Notebook on a minibinder against a Toprim-like protein from Nitrobacteraceae

The surface covered by the binder is a mixed one. Strands supply Asn21, Tyr23, Thr63, Tyr65 and the run from Phe92 to Gln95; helices supply Met37, Leu103, Tyr106 and Arg110; loops add Gly38, Leu39, Ile67, Arg96 and Pro98. Greasy patches therefore lie beside polar groups and two positive charges, Arg96 and Arg110. The target is a Toprim-like protein from Nitrobacteraceae, and the sequence used may be one domain of it.

Target sequence: MGLNGVRKLIFNQDAVSQAKNIYICEGVTDTLSATEMGLTAIGLTGASTTFSTNLLRSMRSKTAYIIPDNDEAGKAMEARVTALFRRAGIQFVVQRVPHGKDLNDYLVWRKQK

The binder is an 83-residue minibinder that meets this surface mainly through its helices 2 and 3.

Starting design: MRFRELLQELKRLMIEFLEEEKRKSSSPESKRDADNGRRSVKNAVRNGDIRSIEFILDLFPDSSESEAAREIRRSFRRLEREQ

Backbone model:
């Protein structure tokens, strides 16, 4: 796998063409949780997952919503992706998960309340 | 015309909710969450993405029981019926 560039697929990447608001989740589970809620979501499947030049270009006309996990890996993802989107001219908002480790944990916790 | 009116009403209700969340927040982080929520609502309305508005509301734990959130959810359901 050690190739630079777009060697790892972003989970659900084709969905980007279908919406103006794109949710950027960590991993498959959070992407599926967001999708179940009716959102257009894609998932970064690992620390080495990258955005191709073509994907970045297509996202310039959209707004990205970045949902990092509440841990050190999530902080690193937020920093990397926000810096990338700033350089690429992509509008974004960071949406913090208010409880639990990730979006899925929060949604499970919220349902039990 | 009716859809647009309902969307503007939903936007207004969400902005009011998030302003109150900001006012009652005790930390800079929570205040940023409310500000980010307001930006997100404005973007979602501009782009016609009503599902994002419901999700933004869900990111605030107190919304599960608040009267303001119940009013927002009623407004959301009316908007859905116009689609």
């Amino acid at each position: 796998m050690g190739l630079n560039g777009v060697r790892k697929l972003i989970f659900n990447q084709d969905a980007v063409s279908q919406a103006k608001n794109i949710y950027i989740c960590e991993g498959v589970t959070d992407t599926l949780s967001a999708t179940e809620m009716g959102l257009t979501a894609i998932g970064l499947t690992g620390a080495s997952t990258t955005f191709s030049t073509n994907l970045l270009r297509s996202m310039r006309s959209k707004t990205a919503y970045i949902i990092p996990d509440n841990d050190e890996a999530g902080k690193a993802m937020e920093a990397r992706v926000t810096a990338l989107f700033r350089r690429a001219g992509i509008q974004f908002v960071v949406q913090r998960v208010p409880h639990g480790k990730d979006l899925n944990d929060y949604l499970v916790w919220r349902k039990q309340k | 015309m009716r859809f647009r009116e309902l969307l503007q009403e939903l936007k207004r209700l969400m902005i009011e909710f998030l302003e109150e969340e900001k006012r009652k927040s005790s930390s800079p982080e929570s205040k940023r969450d409310a500000d980010n929520g307001r930006r997100s609502v404005k973007n979602a309305v501009r782009n016609g993405d009503i599902r994002s508005i419901e999700f933004i509301l869900d990111l605030f734990p107190d919304s599960s029981e608040s009267e303001a959130a119940r009013e927002i959810r009623r407004s959301f359901r009316r908007l859905e019926r116009e689609q």

All structures and outcomes here came from a structure prediction model, and none has been tested by experiment. In the starting model, the binder's Glu29 and Asp33 paired with the target's Arg96, Asn47 and Asp49 hydrogen-bonded to Asn21, and Phe55 filled a pocket formed by Tyr23, Met37, Leu39, Ile67 and Leu103. Asp58 paired with Arg110. Each candidate below was compared with the parent, the best design up to that point.

1. Candidate 1 carried Glu29Lys/Asp49Asn, and its predicted affinity fell steeply, so the starting design remained the parent. Glu29, on helix 2, had formed a salt bridge with the target's Arg96; Asp49, in the loop after that helix, had hydrogen-bonded to Asn21. The model gave no reliable placement for the new side chains. Lysine would bring a positive charge towards Arg96, a likely handicap, but the two edits were not separated.

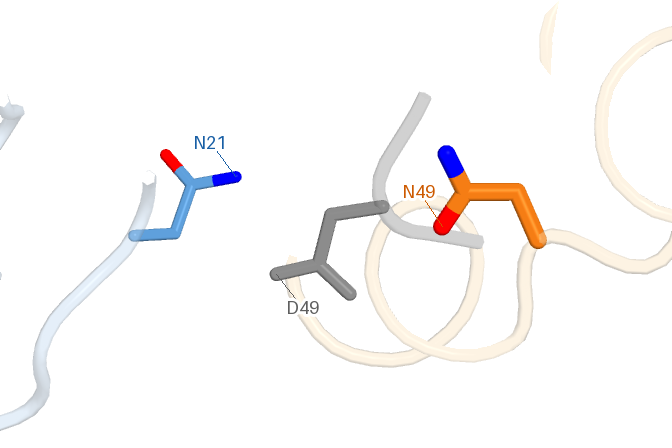
Close-up of Asp49Asn, with the variant laid onto the earlier design's pose: old side chain gray, new one orange, the target's Asn21 blue. In every panel, a dashed line is a polar contact in that particular model; the text counts only contacts that most of the models share.

2. Arg51Ile, at the start of helix 3, was strongly disfavored by the calculation, and the parent stood. Arg51 had rested against the target's Gly38; Ile51 kept that contact and added Leu39. Elsewhere, however, Glu29 lost its salt bridge with Arg96 and Asp49 no longer packed against Asn21. The local contacts do not explain the drop, which may reflect those losses.

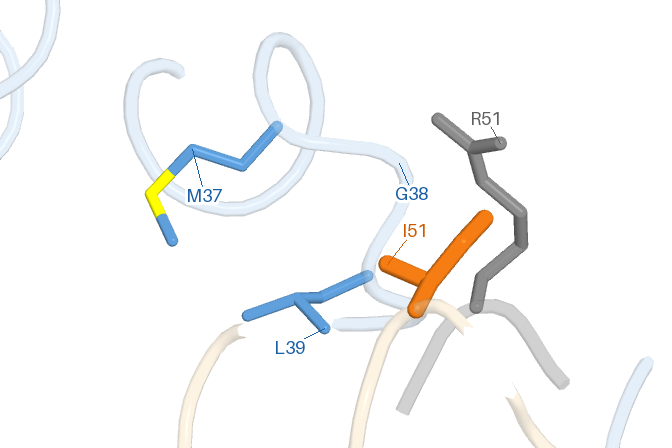
Close-up of Arg51Ile, with the target's Met37, Gly38 and Leu39.

3. With Arg73Asp, on helix 4, the modelled interface deteriorated sharply, and the edit was dropped. Arg73 had sat near the target's Arg110, like charge facing like. Asp73 removed that clash on paper but made no steady contact of its own, while Glu29 and Asp33 both lost their salt bridges with Arg96. Why an edit at this position should go with those losses is not clear from the contacts.

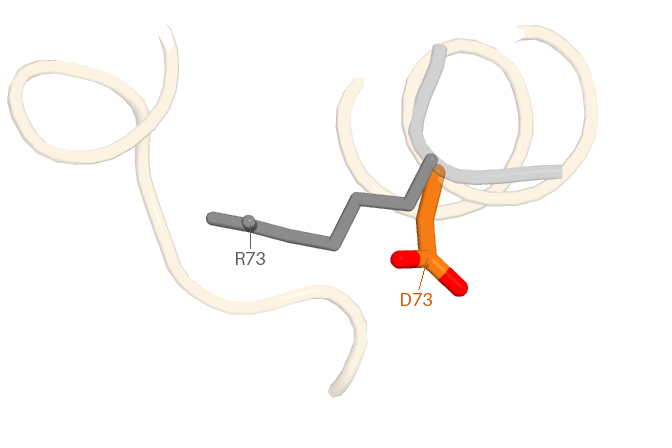
Close-up of Arg73Asp, with the old binder laid onto the new pose; no target residue is close enough to be drawn.

4. Ser40Ala, in the middle of helix 2, was favored by the calculation and became part of the parent. Ser40 had packed against the target's Tyr65 and hydrogen-bonded to Gln95. Ala40 gave up the hydrogen bond and kept the packing. A small nonpolar side chain probably suits a spot beside an aromatic ring, enough here to outweigh one lost polar contact.

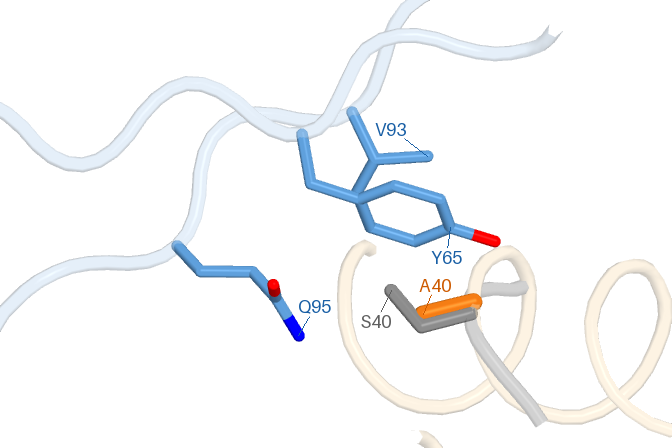
Close-up of Ser40Ala, with the target's Tyr65, Val93 and Gln95.

5. Candidate 5 combined Ala40Ile/Asn43Gly/Arg46Tyr, all on helix 2, and predicted affinity dropped by a large margin; the parent was unchanged. Ile40 reached more of the target than Ala40 had, touching Tyr65, Val93 and Gln95. Asn43 had hydrogen-bonded to Asn21, Thr63 and Tyr65, whereas Gly43 kept only a backbone hydrogen bond to Asn21. Tyr46 lost the light contact Arg46 had made with Thr63 and Gln91. The missing side chain at 43 is a plausible cost, though the three edits cannot be told apart.

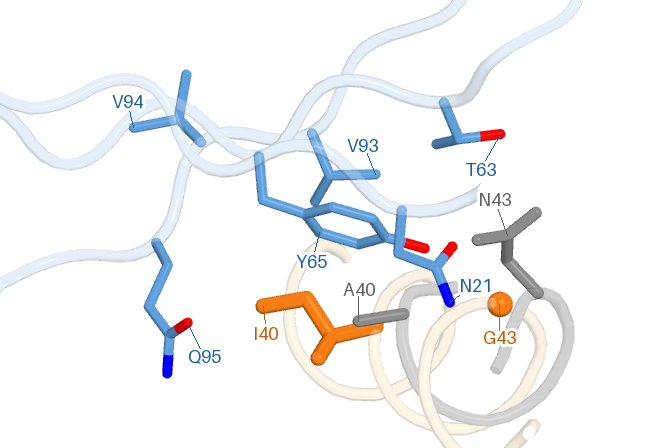
Close-up of Ala40Ile and Asn43Gly, with the target's Asn21, Thr63, Tyr65, Val93, Val94 and Gln95.

6. Glu29Lys/Asn36Gly/Asn43Gln, again all on helix 2, fared far worse than the parent in the calculation and went no further. In the parent, Glu29 paired with the target's Arg96, Asn36 packed on Val93 and hydrogen-bonded to the backbone of Val94, and Asn43 bonded to Asn21, Thr63 and Tyr65. None of the three replacements could be placed with confidence. Lysine's charge is again unsuited to Arg96, but the blame cannot be divided.

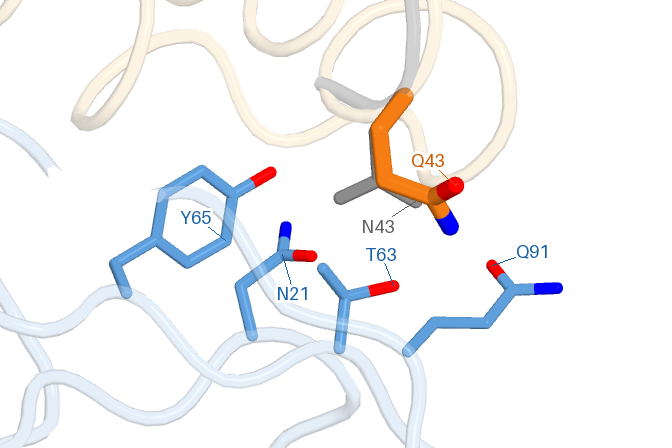
Close-up of Asn43Gln, with the variant laid onto the earlier design's pose and the target's Asn21, Thr63, Tyr65 and Gln91.

7. For Arg39Lys/Asn43Phe, on helix 2, the modelled interface deteriorated badly, leaving the parent in place. Lys39 preserved what Arg39 had done, a hydrogen bond to the backbone of the target's Phe92 and packing on Val93. Phe43 exchanged Asn43's hydrogen bonds for packing on Thr63, Tyr65 and Val93. Meanwhile Glu29 lost Arg96 altogether, and Asp58 lost its backbone hydrogen bond to Tyr106. Those distant losses may matter more than the local exchange, but the contacts do not settle it.

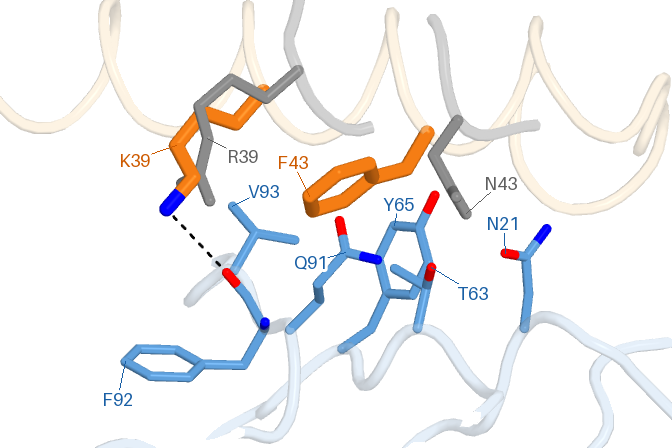
Close-up of Asn43Phe and Arg39Lys, with the target's Asn21, Thr63, Tyr65, Gln91, Phe92 and Val93.

8. Asp62Glu, in the loop after helix 3, was disfavored by the calculation, and the parent was kept. Asp62 had touched nothing steadily; Glu62 packed on the target's Trp109. In the same model, neighboring Pro61 lost its contacts with Pro98, Tyr106 and Trp109. The longer side chain seems to have gained its contact at the expense of the proline's.

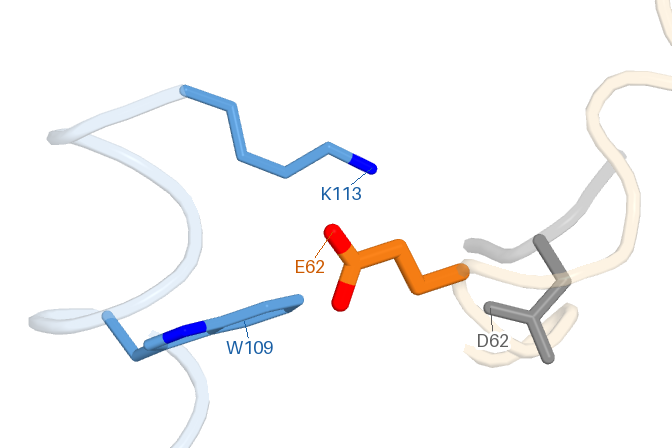
Close-up of Asp62Glu, with the target's Trp109 and Lys113.

9. Asn47Arg/Asp49Asn/Arg51Lys, spanning the end of helix 2, the loop and the start of helix 3, brought a large fall in predicted affinity and was not carried forward. Asn47 had packed on the target's Lys20 and hydrogen-bonded to Asn21, Asp49 had also bonded to Asn21, and Arg51 had rested on Gly38. No dependable placement was obtained for any of the replacements. Arginine at 47 would put like charge near Lys20, one possible reason among three edits.

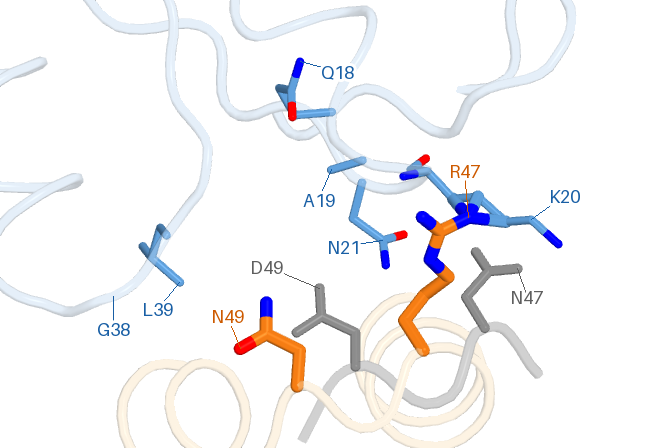
Close-up of Asn47Arg and Asp49Asn, with the target's Gln18, Ala19, Lys20, Asn21, Gly38 and Leu39.

10. Leu59Lys, on helix 3, was heavily disfavored by the calculation, and the parent held. Leu59 had packed on the target's Gln95. Lys59 lay against Arg96 and Pro98 instead, placing positive charge beside positive charge, and Asp58 lost both its packing on Arg110 and its backbone hydrogen bond to Tyr106. Charge repulsion at Arg96 is the likeliest reason.

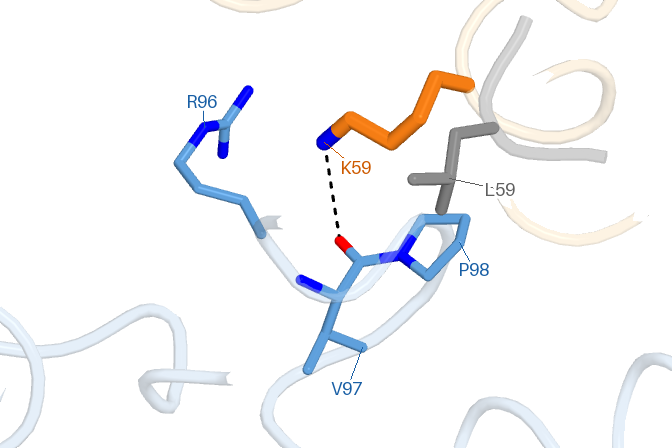
Close-up of Leu59Lys, with the old binder laid onto the new pose and the target's Arg96, Val97 and Pro98.

11. Asn43Tyr/Ser63Gln, one edit on helix 2 and one in the loop before helix 4, improved the modelled interface, and both entered the parent. Asn43's hydrogen bonds to the target's Asn21, Thr63 and Tyr65 gave way to Tyr43 packing on Thr63, Gln91 and Val93. Ala44 gained a backbone hydrogen bond to Tyr65, and Asn47 now packed on Asn21. Gln63, like Ser63, made no steady contact in this model. The broader packing of tyrosine may have helped, but the edits were not tested apart.

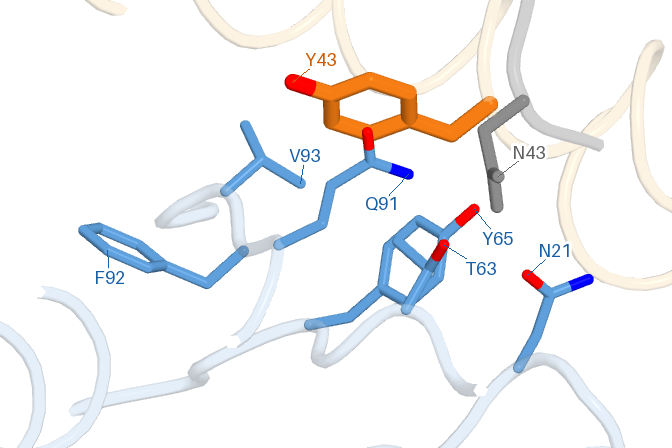
Close-up of Asn43Tyr, with the target's Asn21, Thr63, Tyr65, Gln91, Phe92 and Val93.

12. Asn47Asp/Arg51Glu/Ser64Gly was favored over the parent, and all three edits were carried forward. Asp47 kept the hydrogen bond to the target's Asn21 but lost Asn47's packing on Lys20 and Asn21. Glu51 packed on Gly38, where Arg51 had made only light contact, and position 64 touched nothing before or after. Ala40 now also packed on Val93 and Gln95. Less positive charge near Lys20 may have helped; which edit mattered is unknown.

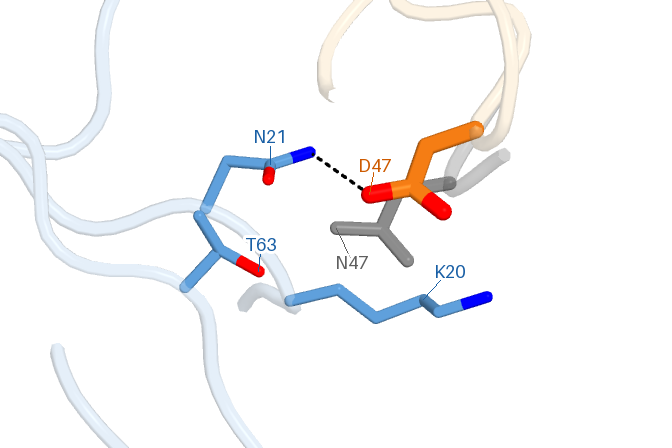
Close-up of Asn47Asp, with the target's Lys20, Asn21 and Thr63.

13. Ser26Lys, in the loop before helix 2, left predicted affinity about where it was, and the parent was retained. Neither Ser26 nor Lys26 made steady contact with the target. The only change noted was that Asp47 now packed on Lys20. A position so far from direct contact offers little to gain or lose.

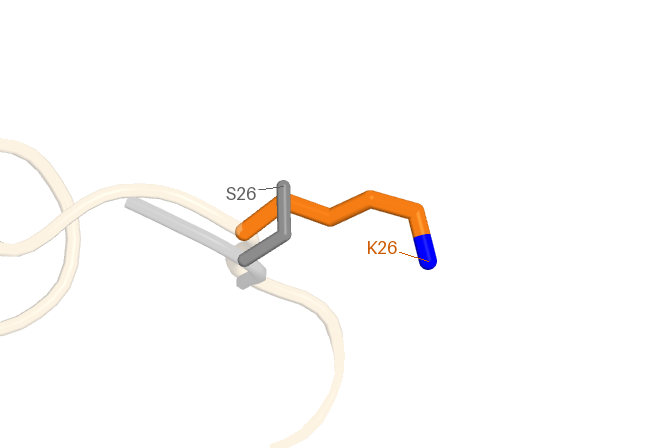
Close-up of Ser26Lys; no target residue is close enough to be drawn.

14. Arg2Ser/Glu29Gln/Asp62Glu came out level with the parent, which was not replaced. Positions 2 and 62 had no steady contact with the target in either model. Glu29 had by now only grazed Arg96, and Gln29 packed on it. Glutamine carries no charge to repel arginine, which fits the neutral result.

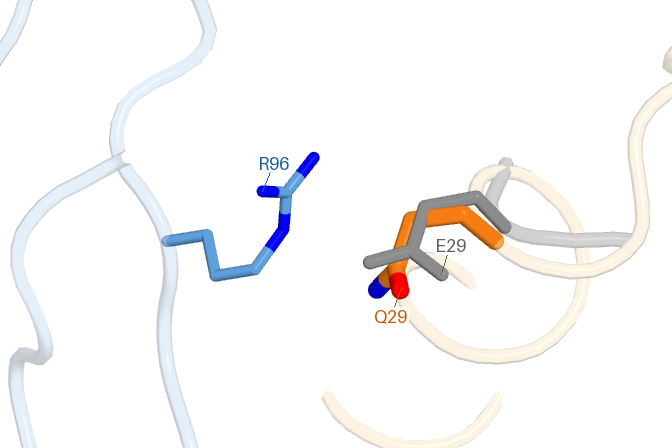
Close-up of Glu29Gln, with the target's Arg96.

15. Ile56Pro, within helix 3, caused a severe loss in predicted affinity, and the parent stayed. Ile56 had made only light contact with the target's Tyr65 and Gln95, and Pro56 could not be placed reliably. Proline commonly disrupts helices, so the damage was probably to the helix that carries Phe55 and Asp58 rather than to a contact of residue 56.

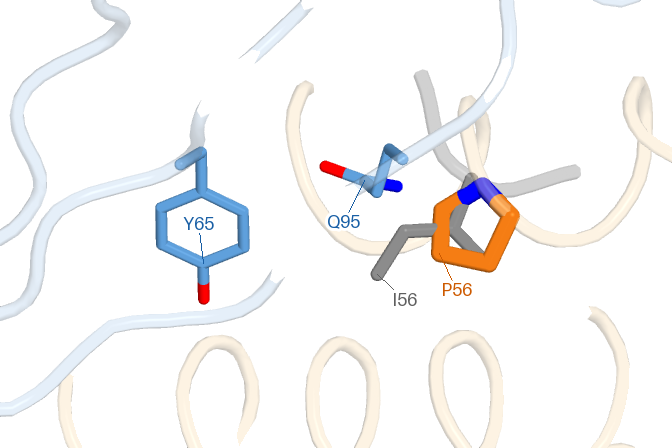
Close-up of Ile56Pro, with the target's Tyr65 and Gln95.

16. Lys11Gln/Ile56Val/Asp62Glu, on helix 1, helix 3 and the following loop, weakened the modelled interface, and none was adopted. Positions 11 and 62 made no steady contact before or after. Val56 still brushed the target's Gln95 but no longer Tyr65. Asn36 and Ala44 lost backbone hydrogen bonds to Gln95 and Tyr65, and Leu59 lost Tyr106. The smaller valine may have loosened the fit, though the edits were not separated.

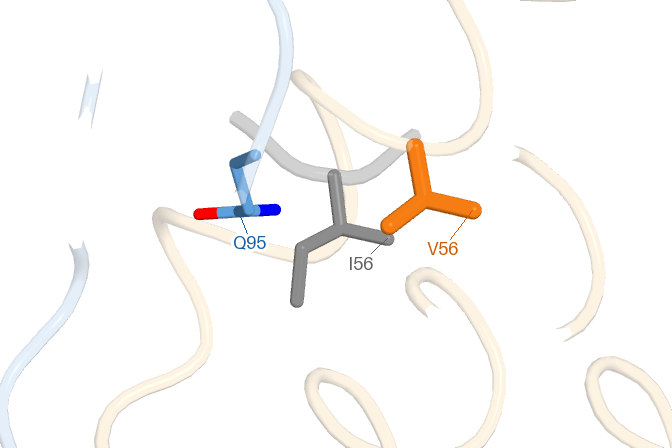
Close-up of Ile56Val, with the old binder laid onto the new pose and the target's Gln95.

17. Ile15Val/Tyr43Leu, on helices 1 and 2, made no real difference to predicted affinity, so the parent remained. Position 15 had no steady target contact either way. Leu43 held Tyr43's packing on the target's Gln91 and Val93 but not on Thr63. Asp47 lost its hydrogen bond to Asn21, while Asp58 gained contacts with Met37 and Arg110. A sizeable nonpolar side chain apparently served about as well as the aromatic one.

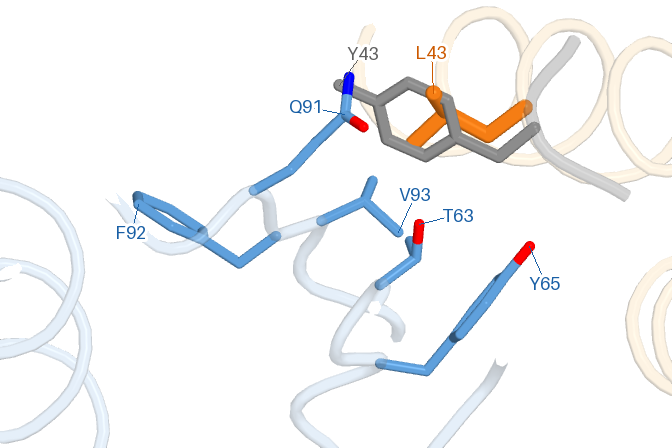
Close-up of Tyr43Leu, with the target's Thr63, Tyr65, Gln91, Phe92 and Val93.

18. Tyr43Ala/Gln63Glu/Arg73Lys was strongly disfavored, and the parent was left as it stood. Tyr43 had packed on the target's Thr63, Gln91 and Val93; Ala43 only grazed Thr63 and Tyr65. Gln63 had hydrogen-bonded to Tyr106, a contact Glu63 lost. Lys73, unlike Arg73, was no longer near Arg110. Lost bulk at 43 is a reasonable suspect, but it shares the result with two other edits.

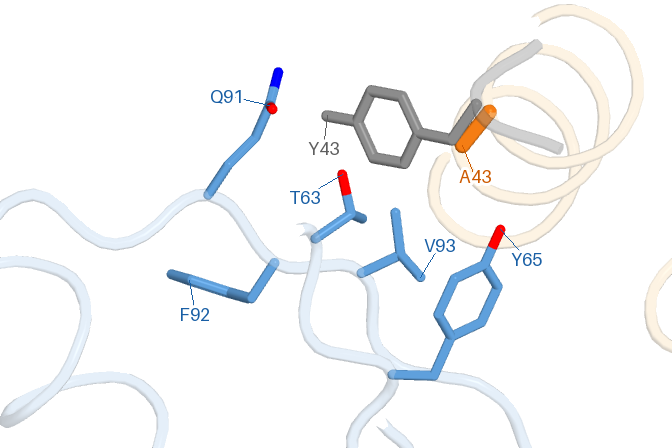
Close-up of Tyr43Ala, with the target's Thr63, Tyr65, Gln91, Phe92 and Val93.

The best design overall was the parent established by candidate 12. It differed from the start by Ser40Ala, Asn43Tyr, Asn47Asp, Arg51Glu, Ser63Gln and Ser64Gly, and the calculation favored it over the start by a large margin.

Final design: MRFRELLQELKRLMIEFLEEEKRKSSSPESKRDADNGRRAVKYAVRDGDIESIEFILDLFPDQGESEAAREIRRSFRRLEREQ

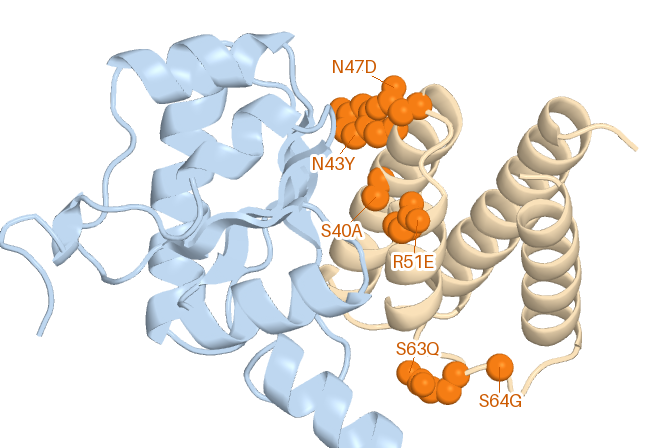
The whole final complex, target pale blue and binder pale orange, with the side chains that differ from the start as orange spheres.

What this target wants from a binder, as far as the predictions go, is a helix 2 and helix 3 that match its mixed surface. Phe55 carried the greasy pocket of Tyr23, Met37, Leu39, Ile67 and Leu103 and was never edited. Position 59 favored leucine, which in the final model packed on Gln95, Val97, Pro98 and Tyr106; lysine there was costly. Position 40 favored small, nonpolar alanine over serine, while isoleucine appeared only in a failing combination. At position 43, tyrosine and leucine did well and glycine and alanine poorly, which suggests bulk. Phenylalanine also fared poorly, but alongside another edit, so bulk alone may not suffice.

Charge mattered too. Acidic residues suited the neighborhood of Arg96 and Arg110, as with Asp33 and Asp58 in the final model. Glutamine was tolerated at 29, whereas lysine appeared only in strongly disfavored combinations. Aspartate at 47 and glutamate at 51 arrived together in a favored candidate, so their separate worth is unknown. Asp49 is best kept, since both candidates that changed it to asparagine did poorly, though never alone. Arg73 is best left in place as well, even though its nearness to Arg110 looks unfavorable.

The predictions therefore favor avoiding added positive charge near Arg96, proline within helix 3, and the loss of side-chain bulk at position 43. Edits at positions without target contact, such as 26, gave little return.